# Tuning a nanobody against a Rhodococcus TetR regulator

The target was a putative TetR family transcriptional regulator from Rhodococcus. Its site spanned helices and loops, mixing hydrophobic side chains with charged ones. All structures and binding effects described here were computed, not measured.

Target sequence: MSSGEASILTAAKALFAERGYASTTIKDIAVAAGYSPALVMKIYGSKARLYSAAIPSAPPMDEDPNADATGNIGCQLVEKLVARRESDETDPWAMLAVHVHEAPDPDAARAEIKERYVHGIARRIGDTEPGLVRSQVVVSLLLGLATGMRTLELLGEDSLSSKDLIRRYGSLIQTVVDEIEPVSEHESDISGTVEE

Starting nanobody: QVQLQESGGGLVQPGGSLRLSCAASGFTLSFYDMRWYRQAPGEEREFVAFIMNFVGFINYADSVKGRFTISRDNGKNTLYLQMNSLKPEDTAVYFCVADDFIIPDSWGQGTQVTVSS

Folding the sequences together gives this model.
Amino acid sequence: MSSGEASILTAAKALFAERGYASTTIKDIAVAAGYSPALVMKIYGSKARLYSAAIPSAPPMDEDPNADATGNIGCQLVEKLVARRESDETDPWAMLAVHVHEAPDPDAARAEIKERYVHGIARRIGDTEPGLVRSQVVVSLLLGLATGMRTLELLGEDSLSSKDLIRRYGSLIQTVVDEIEPVSEHESDISGTVEE
Amino acid sequence: QVQLQESGGGLVQPGGSLRLSCAASGFTLSFYDMRWYRQAPGEEREFVAFIMNFVGFINYADSVKGRFTISRDNGKNTLYLQMNSLKPEDTAVYFCVADDFIIPDSWGQGTQVTVSS
Repeated sequence: MSSGEASILTAAKALFAERGYASTTIKDIAVAAGYSPALVMKIYGSKARLYSAAIPSAPPMDEDPNADATGNIGCQLVEKLVARRESDETDPWAMLAVHVHEAPDPDAARAEIKERYVHGIARRIGDTEPGLVRSQVVVSLLLGLATGMRTLELLGEDSLSSKDLIRRYGSLIQTVVDEIEPVSEHESDISGTVEE
Repeated sequence: QVQLQESGGGLVQPGGSLRLSCAASGFTLSFYDMRWYRQAPGEEREFVAFIMNFVGFINYADSVKGRFTISRDNGKNTLYLQMNSLKPEDTAVYFCVADDFIIPDSWGQGTQVTVSS
């Protein structure tokens, strides 16, 4: 990371912590860091990407092998959705499509929400592929489950117990998390997964 | 160490108001989705209010809509719940929660709100 990148990230962390995402602009960050908004956008691409870089790292995932470790991320994610349904809570995943549709600028909202959630999941599951395909599949599966359960009232307790839902759908997501992207047959030294 | 500490509860008459606070230490509150829950004795936990960190979306349980307002002061690293037109059925222990898919949920200790004549 260059000293300019480090300065921008430091300013971003401070401003996002102080003002929150919605009230912080790229211009504010650039001024605070001593750089142009153009450079900030060149390095990070979007406010959402800069925010994802600025948020605190997840807690260490190298816990007791008998604990709910990285190998059970699928069940952890589904458990959250099921618990919110059972307590009739707001579920951010079930609300994402509504937020995009009702935003003053739906295209911008879609792009920012996509960047935040795909990159957030990618970080959680260790997806470093250039297209983040595994992460996009996981996000899609979570959106489908949340919408199905909350909007269409699918998979209620009269159809499937909460424990079985977590196990079965969590296993489905975990299969995607555990998928290993092979090197293409045409790819000797030409291209591959982008490492970050 | 991540900690949430609720305060501002107390005894109040029906129709009165209280402002609950939830001070965060060990983490920056504005980076997380935040919720208020409540629990009356012998009852299950009940959702009260939600504020989404990313897009600023706010939602309330139907039972409190129009009477309660969730907000936060990022400079003080504190979440608030303004509770107006209080009713006896609002009597409960109120909890704040940092709710994020990226990290495990973090809960506060709770603050008691009692609404009685």

Residues are numbered sequentially along each chain, not by an antibody scheme. Each trial mutated the best nanobody so far, called the reference.

## Trial 1: Positions 33 and 54

Aspartate 33 to glycine came with phenylalanine 54 to leucine. Asp33 in CDR1 had grazed target Pro92, while Phe54 in CDR2 lay against a target patch including Tyr21, Tyr51 and Arg116. The pair made for a worse predicted binder. No reliable pose emerged, but smaller side chains may have covered less surface.

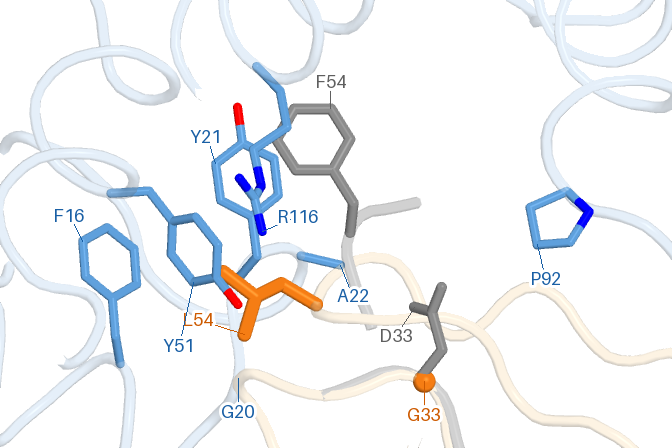
Phenylalanine 54 to leucine and aspartate 33 to glycine, overlaid on the reference pose near target Tyr51 and Pro92, with old side chains gray, new ones orange and target residues blue. In every panel, a dashed line is a polar contact in that particular model; a bond that most other predictions lack is treated as absent in the text.

## Trial 2: Positions 57, 99 and 104

This trial combined phenylalanine 57 to leucine, aspartate 99 to valine and proline 104 to lysine. Phe57 had rested on target Met95 and His99. In CDR3, Asp99 formed salt bridges with target Lys80 and Arg84, and Pro104 brushed target Pro59. The set was predicted to be strongly unfavorable for binding. Placement was uncertain, though valine could not have kept those bridges.

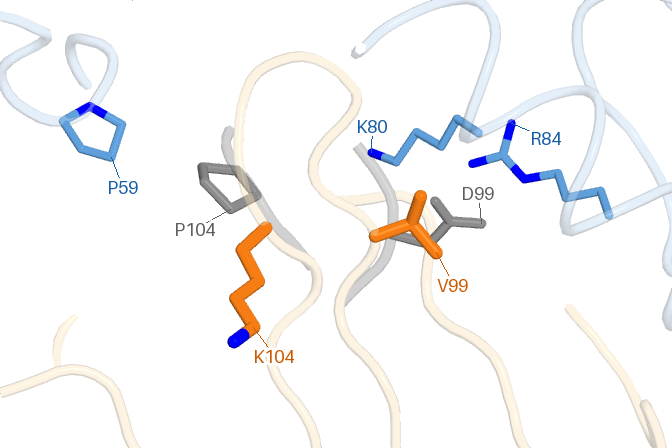
Proline 104 to lysine and aspartate 99 to valine, overlaid on the reference pose near target Pro59, Lys80 and Arg84.

## Trial 3: Positions 28, 99 and 103

Threonine 28 to tryptophan joined aspartate 99 to tyrosine and isoleucine 103 to valine. On the target, Thr28 had touched Ala17, Asp99 had bridged Lys80 and Arg84, and Ile103 had met Ala58 and Pro59. The modelled interface bound worse. Without a dependable pose, lost charge pairing was only one possible cause.

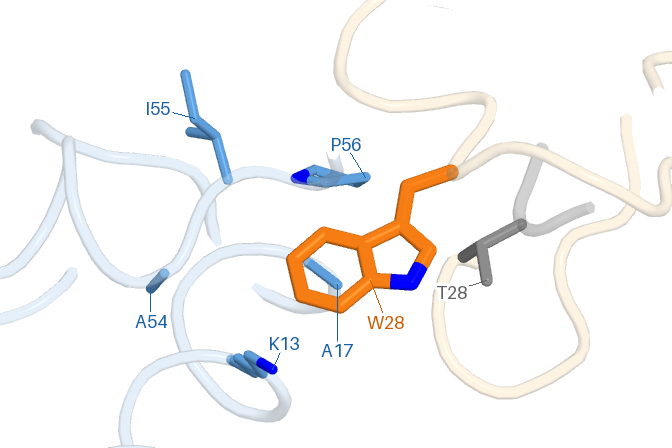
Threonine 28 to tryptophan near target Lys13 and Ala17.

## Trial 4: Positions 31 and 57

Phenylalanine 31 to aspartate accompanied phenylalanine 57 to proline. Phe31 had nestled among target Phe16, Ala17, Tyr51, Ile55 and Pro56, and Phe57 against target Met95 and His99. Predicted binding moved downward. The new contacts were unresolved, but losing either ring could have cost hydrophobic packing.

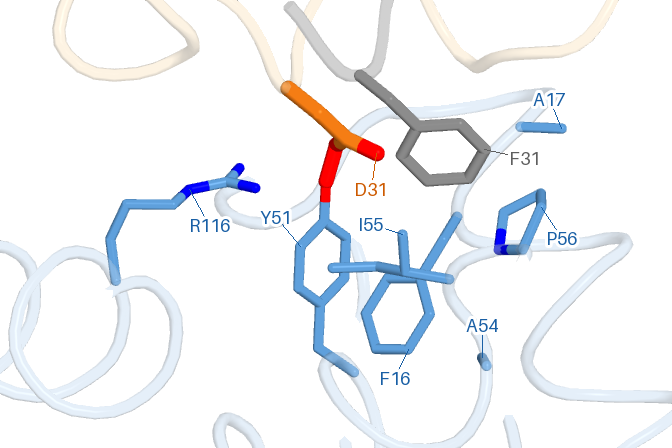
Phenylalanine 31 to aspartate near target Phe16, Tyr51 and Ile55.

## Trial 5: Positions 53 and 101

Next came asparagine 53 to alanine and phenylalanine 101 to aspartate. Asn53 had hydrogen-bonded to target Tyr51. Phe101 had contacted target Lys80, Leu81, Arg84 and Trp93, its backbone bonding to target Arg124. The mutations made for a worse computed binder. The variant had no clear pose, and neither change could be blamed alone.

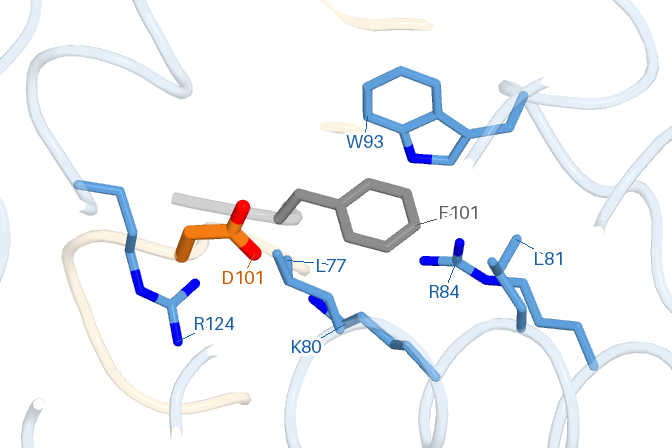
Phenylalanine 101 to aspartate, overlaid on the reference pose near target Leu81 and Trp93.

## Trial 6: Positions 99 and 100

Aspartate 99 to asparagine was paired with aspartate 100 to arginine. Beside Asp99's salt bridges, Asp100's backbone had hydrogen-bonded to target Lys80. The pair was highly unfavorable for predicted binding. The geometry was uncertain, but removing two negative charges and adding a positive one probably suited this basic patch poorly.

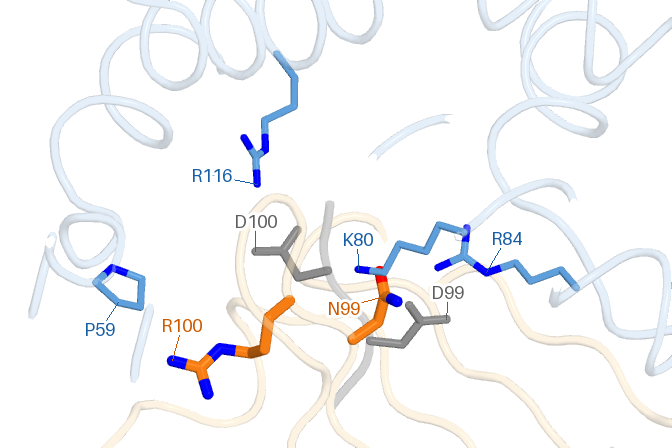
Aspartate 100 to arginine and aspartate 99 to asparagine, overlaid on the reference pose near target Lys80 and Arg84.

## Trial 7: Position 35

Arginine 35 to lysine was tested alone. Arg35 in CDR1 had formed a salt bridge with target Glu89 and a hydrogen bond to target Thr90's backbone, close to the like-charged target Arg84. The interface was predicted to bind better, and this variant became the reference.

Lys35 kept the bridge and packed against Glu89, while losing the Thr90 bond. It remained near Arg84, so a better fit of its smaller charged group seemed likelier than escape from repulsion.

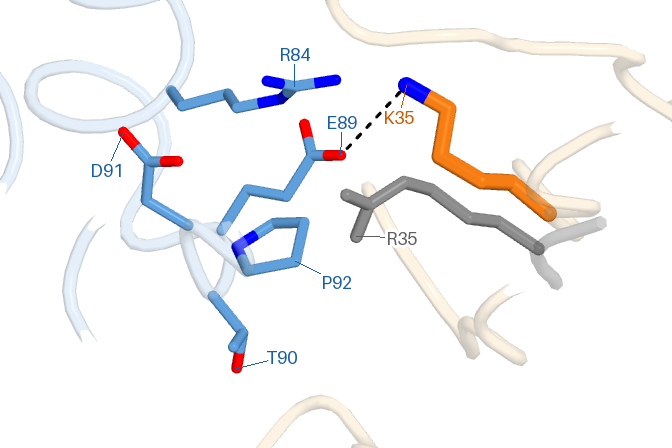
Arginine 35 to lysine near target Arg84, Glu89 and Thr90.

## Trial 8: Positions 32, 101 and 106

The mutations were tyrosine 32 to phenylalanine, phenylalanine 101 to tyrosine and serine 106 to methionine. In the new reference, Tyr32 and Ser106 touched target Pro59, and Phe101 leaned on target Trp93. Computed binding went down. No trustworthy pose was available to explain why.

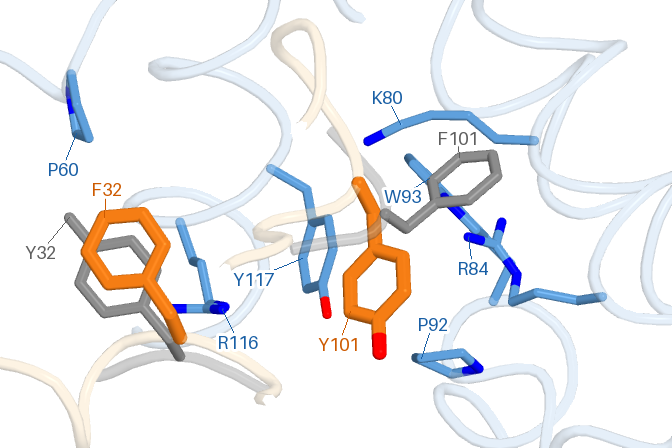
Phenylalanine 101 to tyrosine and tyrosine 32 to phenylalanine, with target Pro60 and Trp93.

## Trial 9: Positions 100, 101 and 102

CDR3 received aspartate 100 to asparagine, phenylalanine 101 to histidine and isoleucine 102 to alanine. On the target, Asp100's backbone had bonded to Lys80, Phe101 had met Trp93, and Ile102 had skimmed Leu77, Gly120, Ile121 and Arg124. This made for a much worse predicted binder. It could not be placed reliably, but lost negative charge and hydrophobic bulk may both have mattered.

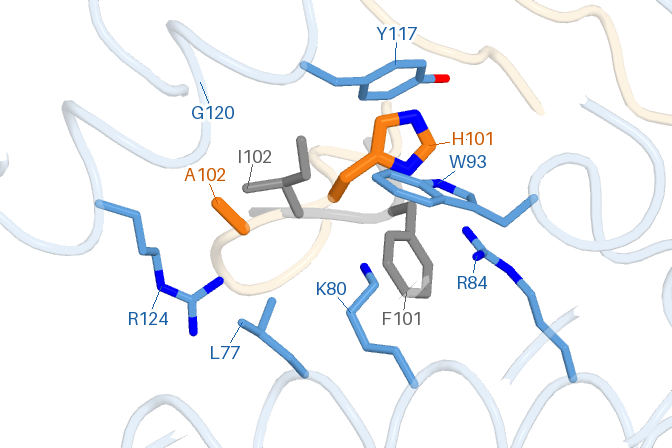
Phenylalanine 101 to histidine and isoleucine 102 to alanine, overlaid on the reference pose near target Leu77 and Trp93.

## Trial 10: Position 31

Phenylalanine 31 to aspartate returned by itself, replacing the ring that sat among target Phe16, Ala17, Tyr51, Ile55 and Pro56. It was unfavorable for modelled binding. Although the pose was unresolved, the isolated mutation suggested that this largely nonpolar patch preferred a ring to a carboxylate.

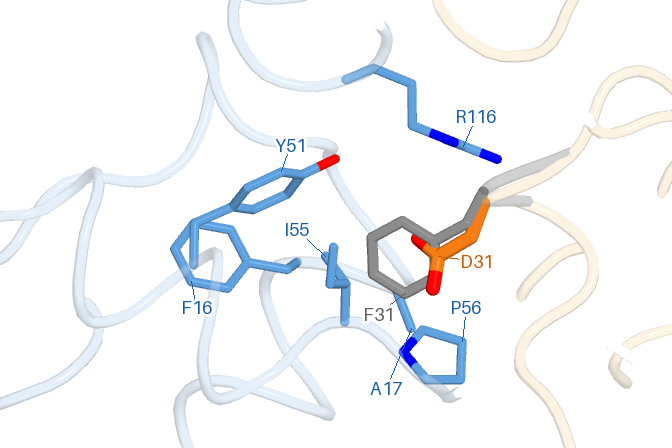
Phenylalanine 31 to aspartate, overlaid on the reference pose near target Phe16, Ile55 and Pro56.

## Trial 11: Positions 99 and 100

Aspartate 99 to glutamate came with aspartate 100 to alanine. Both aspartates had engaged target Lys80, and Asp99 also target Arg84. The interface was predicted to bind far worse, with no settled pose. Keeping the charge at 99 was not enough: glutamate may have been too long, or Asp100 may have mattered too.

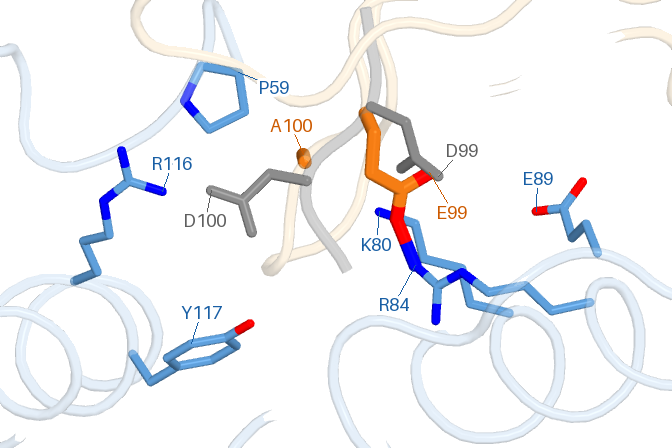
Aspartate 99 to glutamate and aspartate 100 to alanine near target Lys80, Arg84 and Glu89.

## Trial 12: Positions 101 and 104

Phenylalanine 101 to glycine accompanied proline 104 to threonine. Phe101 had rested on target Trp93, while Pro104 scarcely reached target Met61 and Lys80. Predicted binding moved upward, and both mutations were carried forward.

Gly101's backbone hydrogen-bonded to Trp93, and Thr104 touched target Pro60 and bonded to target Glu63. The backbones of binder Asp99 and Asp100 gained bonds to target Arg116. A more flexible CDR3 may have settled better, though either mutation could have allowed that.

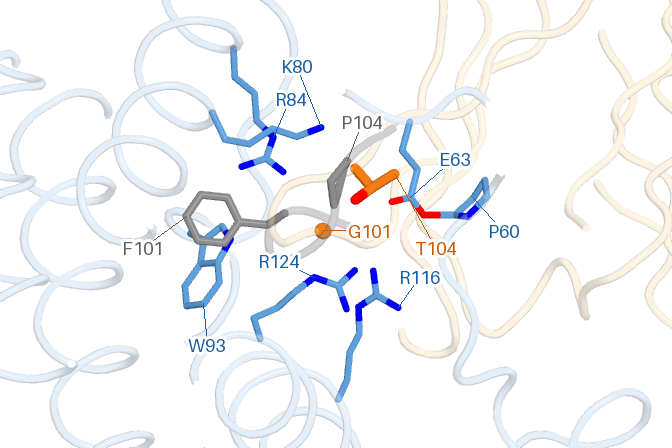
Phenylalanine 101 to glycine and proline 104 to threonine, with target Pro60, Glu63 and Trp93.

## Trial 13: Positions 53 and 102

Asparagine 53 to valine joined isoleucine 102 to phenylalanine. Asn53 by now only grazed target Arg116, and Ile102 lay against target Trp93 and Ile121. The pair was favorable for computed binding and entered the reference.

Val53 packed against Arg116. Phe102 kept both earlier partners and added target Tyr117, Gly120 and Arg124. Fuller packing at either position could explain the gain.

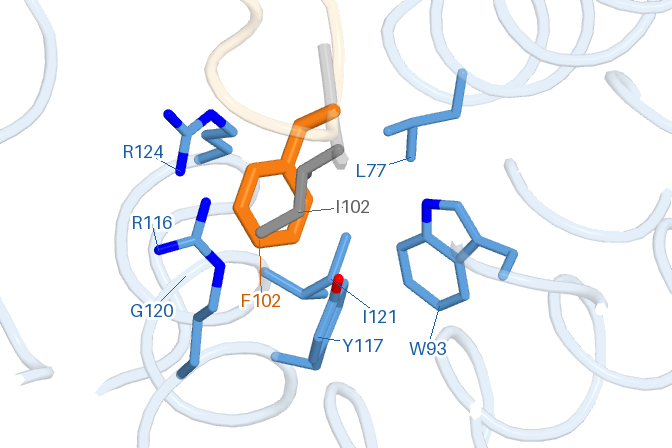
Isoleucine 102 to phenylalanine near target Trp93, Tyr117 and Ile121.

## Trial 14: Positions 52, 53 and 54

CDR2 received methionine 52 to phenylalanine, valine 53 to leucine and phenylalanine 54 to lysine. On the target, Met52 had touched Pro92 and His99, Val53 had met Arg116, and Phe54 had covered Glu112, Ile113 and Arg116. Together the mutations made for a better predicted binder, which became the reference.

The pose shifted. Phe52 lay on target Thr90, Pro92 and Met95, and Leu53 on target Leu96, His99 and Tyr117. Lys54 hydrogen-bonded to target Tyr51, Ser57 and the Ile55 backbone. The loop seemingly found a better division of hydrophobic and polar contacts, with no single mutation earning the credit.

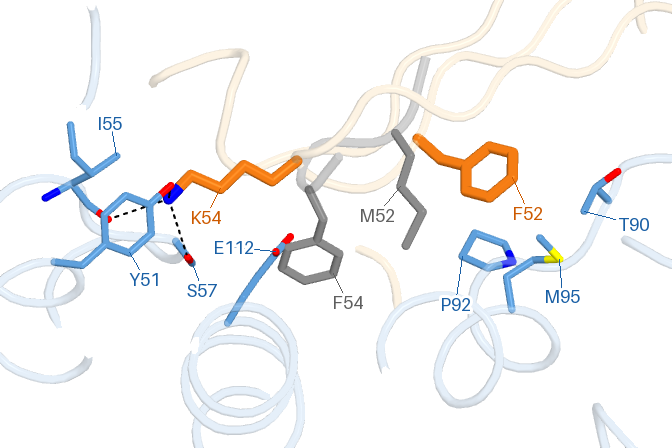
Phenylalanine 54 to lysine and methionine 52 to phenylalanine, with target Tyr51, Ser57, Pro92 and Met95.

## Trial 15: Position 35

Lysine 35 to arginine restored the starting residue. Lys35 had packed and paired with target Glu89, near target Arg84. The reversal was strongly unfavorable for predicted binding.

Arg35 kept the salt bridge but not the packing. Binder Tyr37 lost its bond to target Ser87, and binder Phe52 left target Thr90 and Met95, although contacts formed elsewhere. The bulkier charged group may have disturbed its neighbors.

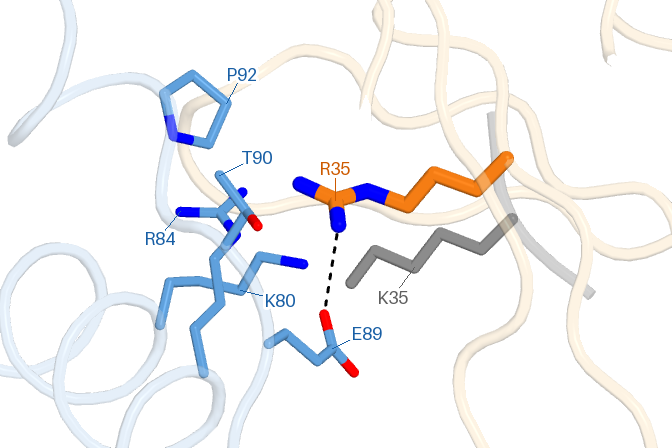
Lysine 35 to arginine near target Arg84, Glu89 and Thr90.

## What this target wants

The best design came from trial 14 and was predicted to bind far better than the start. It carried Lys35, Phe52, Leu53, Lys54, Gly101, Phe102 and Thr104.

Final sequence: QVQLQESGGGLVQPGGSLRLSCAASGFTLSFYDMKWYRQAPGEEREFVAFIFLKVGFINYADSVKGRFTISRDNGKNTLYLQMNSLKPEDTAVYFCVADDGFITDSWGQGTQVTVSS

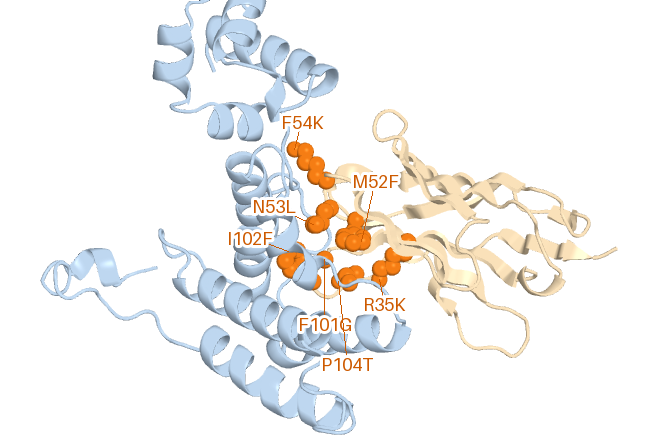
The final complex, with the target pale blue, the binder pale orange and side chains differing from the start as orange spheres.

The predictions favored matched charges: binder Asp99 facing target Lys80 and Arg84, binder Asp100 facing target Arg124, and binder Lys35 against target Glu89. They also favored hydrophobic cover, with binder Phe31 along target Pro56 to Pro59, binder Phe52, Leu53 and Phe57 around target Met95 and His99, and binder Phe102 against target Trp93 and Ile121. Binder Lys54 and the Gly101 backbone supplied hydrogen bonds, though both arrived alongside other mutations.

The clearest choices to avoid in the binder were arginine at 35 and aspartate at 31, each tested alone. Every variant replacing Asp99 or Asp100 also lost predicted binding, always with several mutations at once, so the predictions favored keeping both.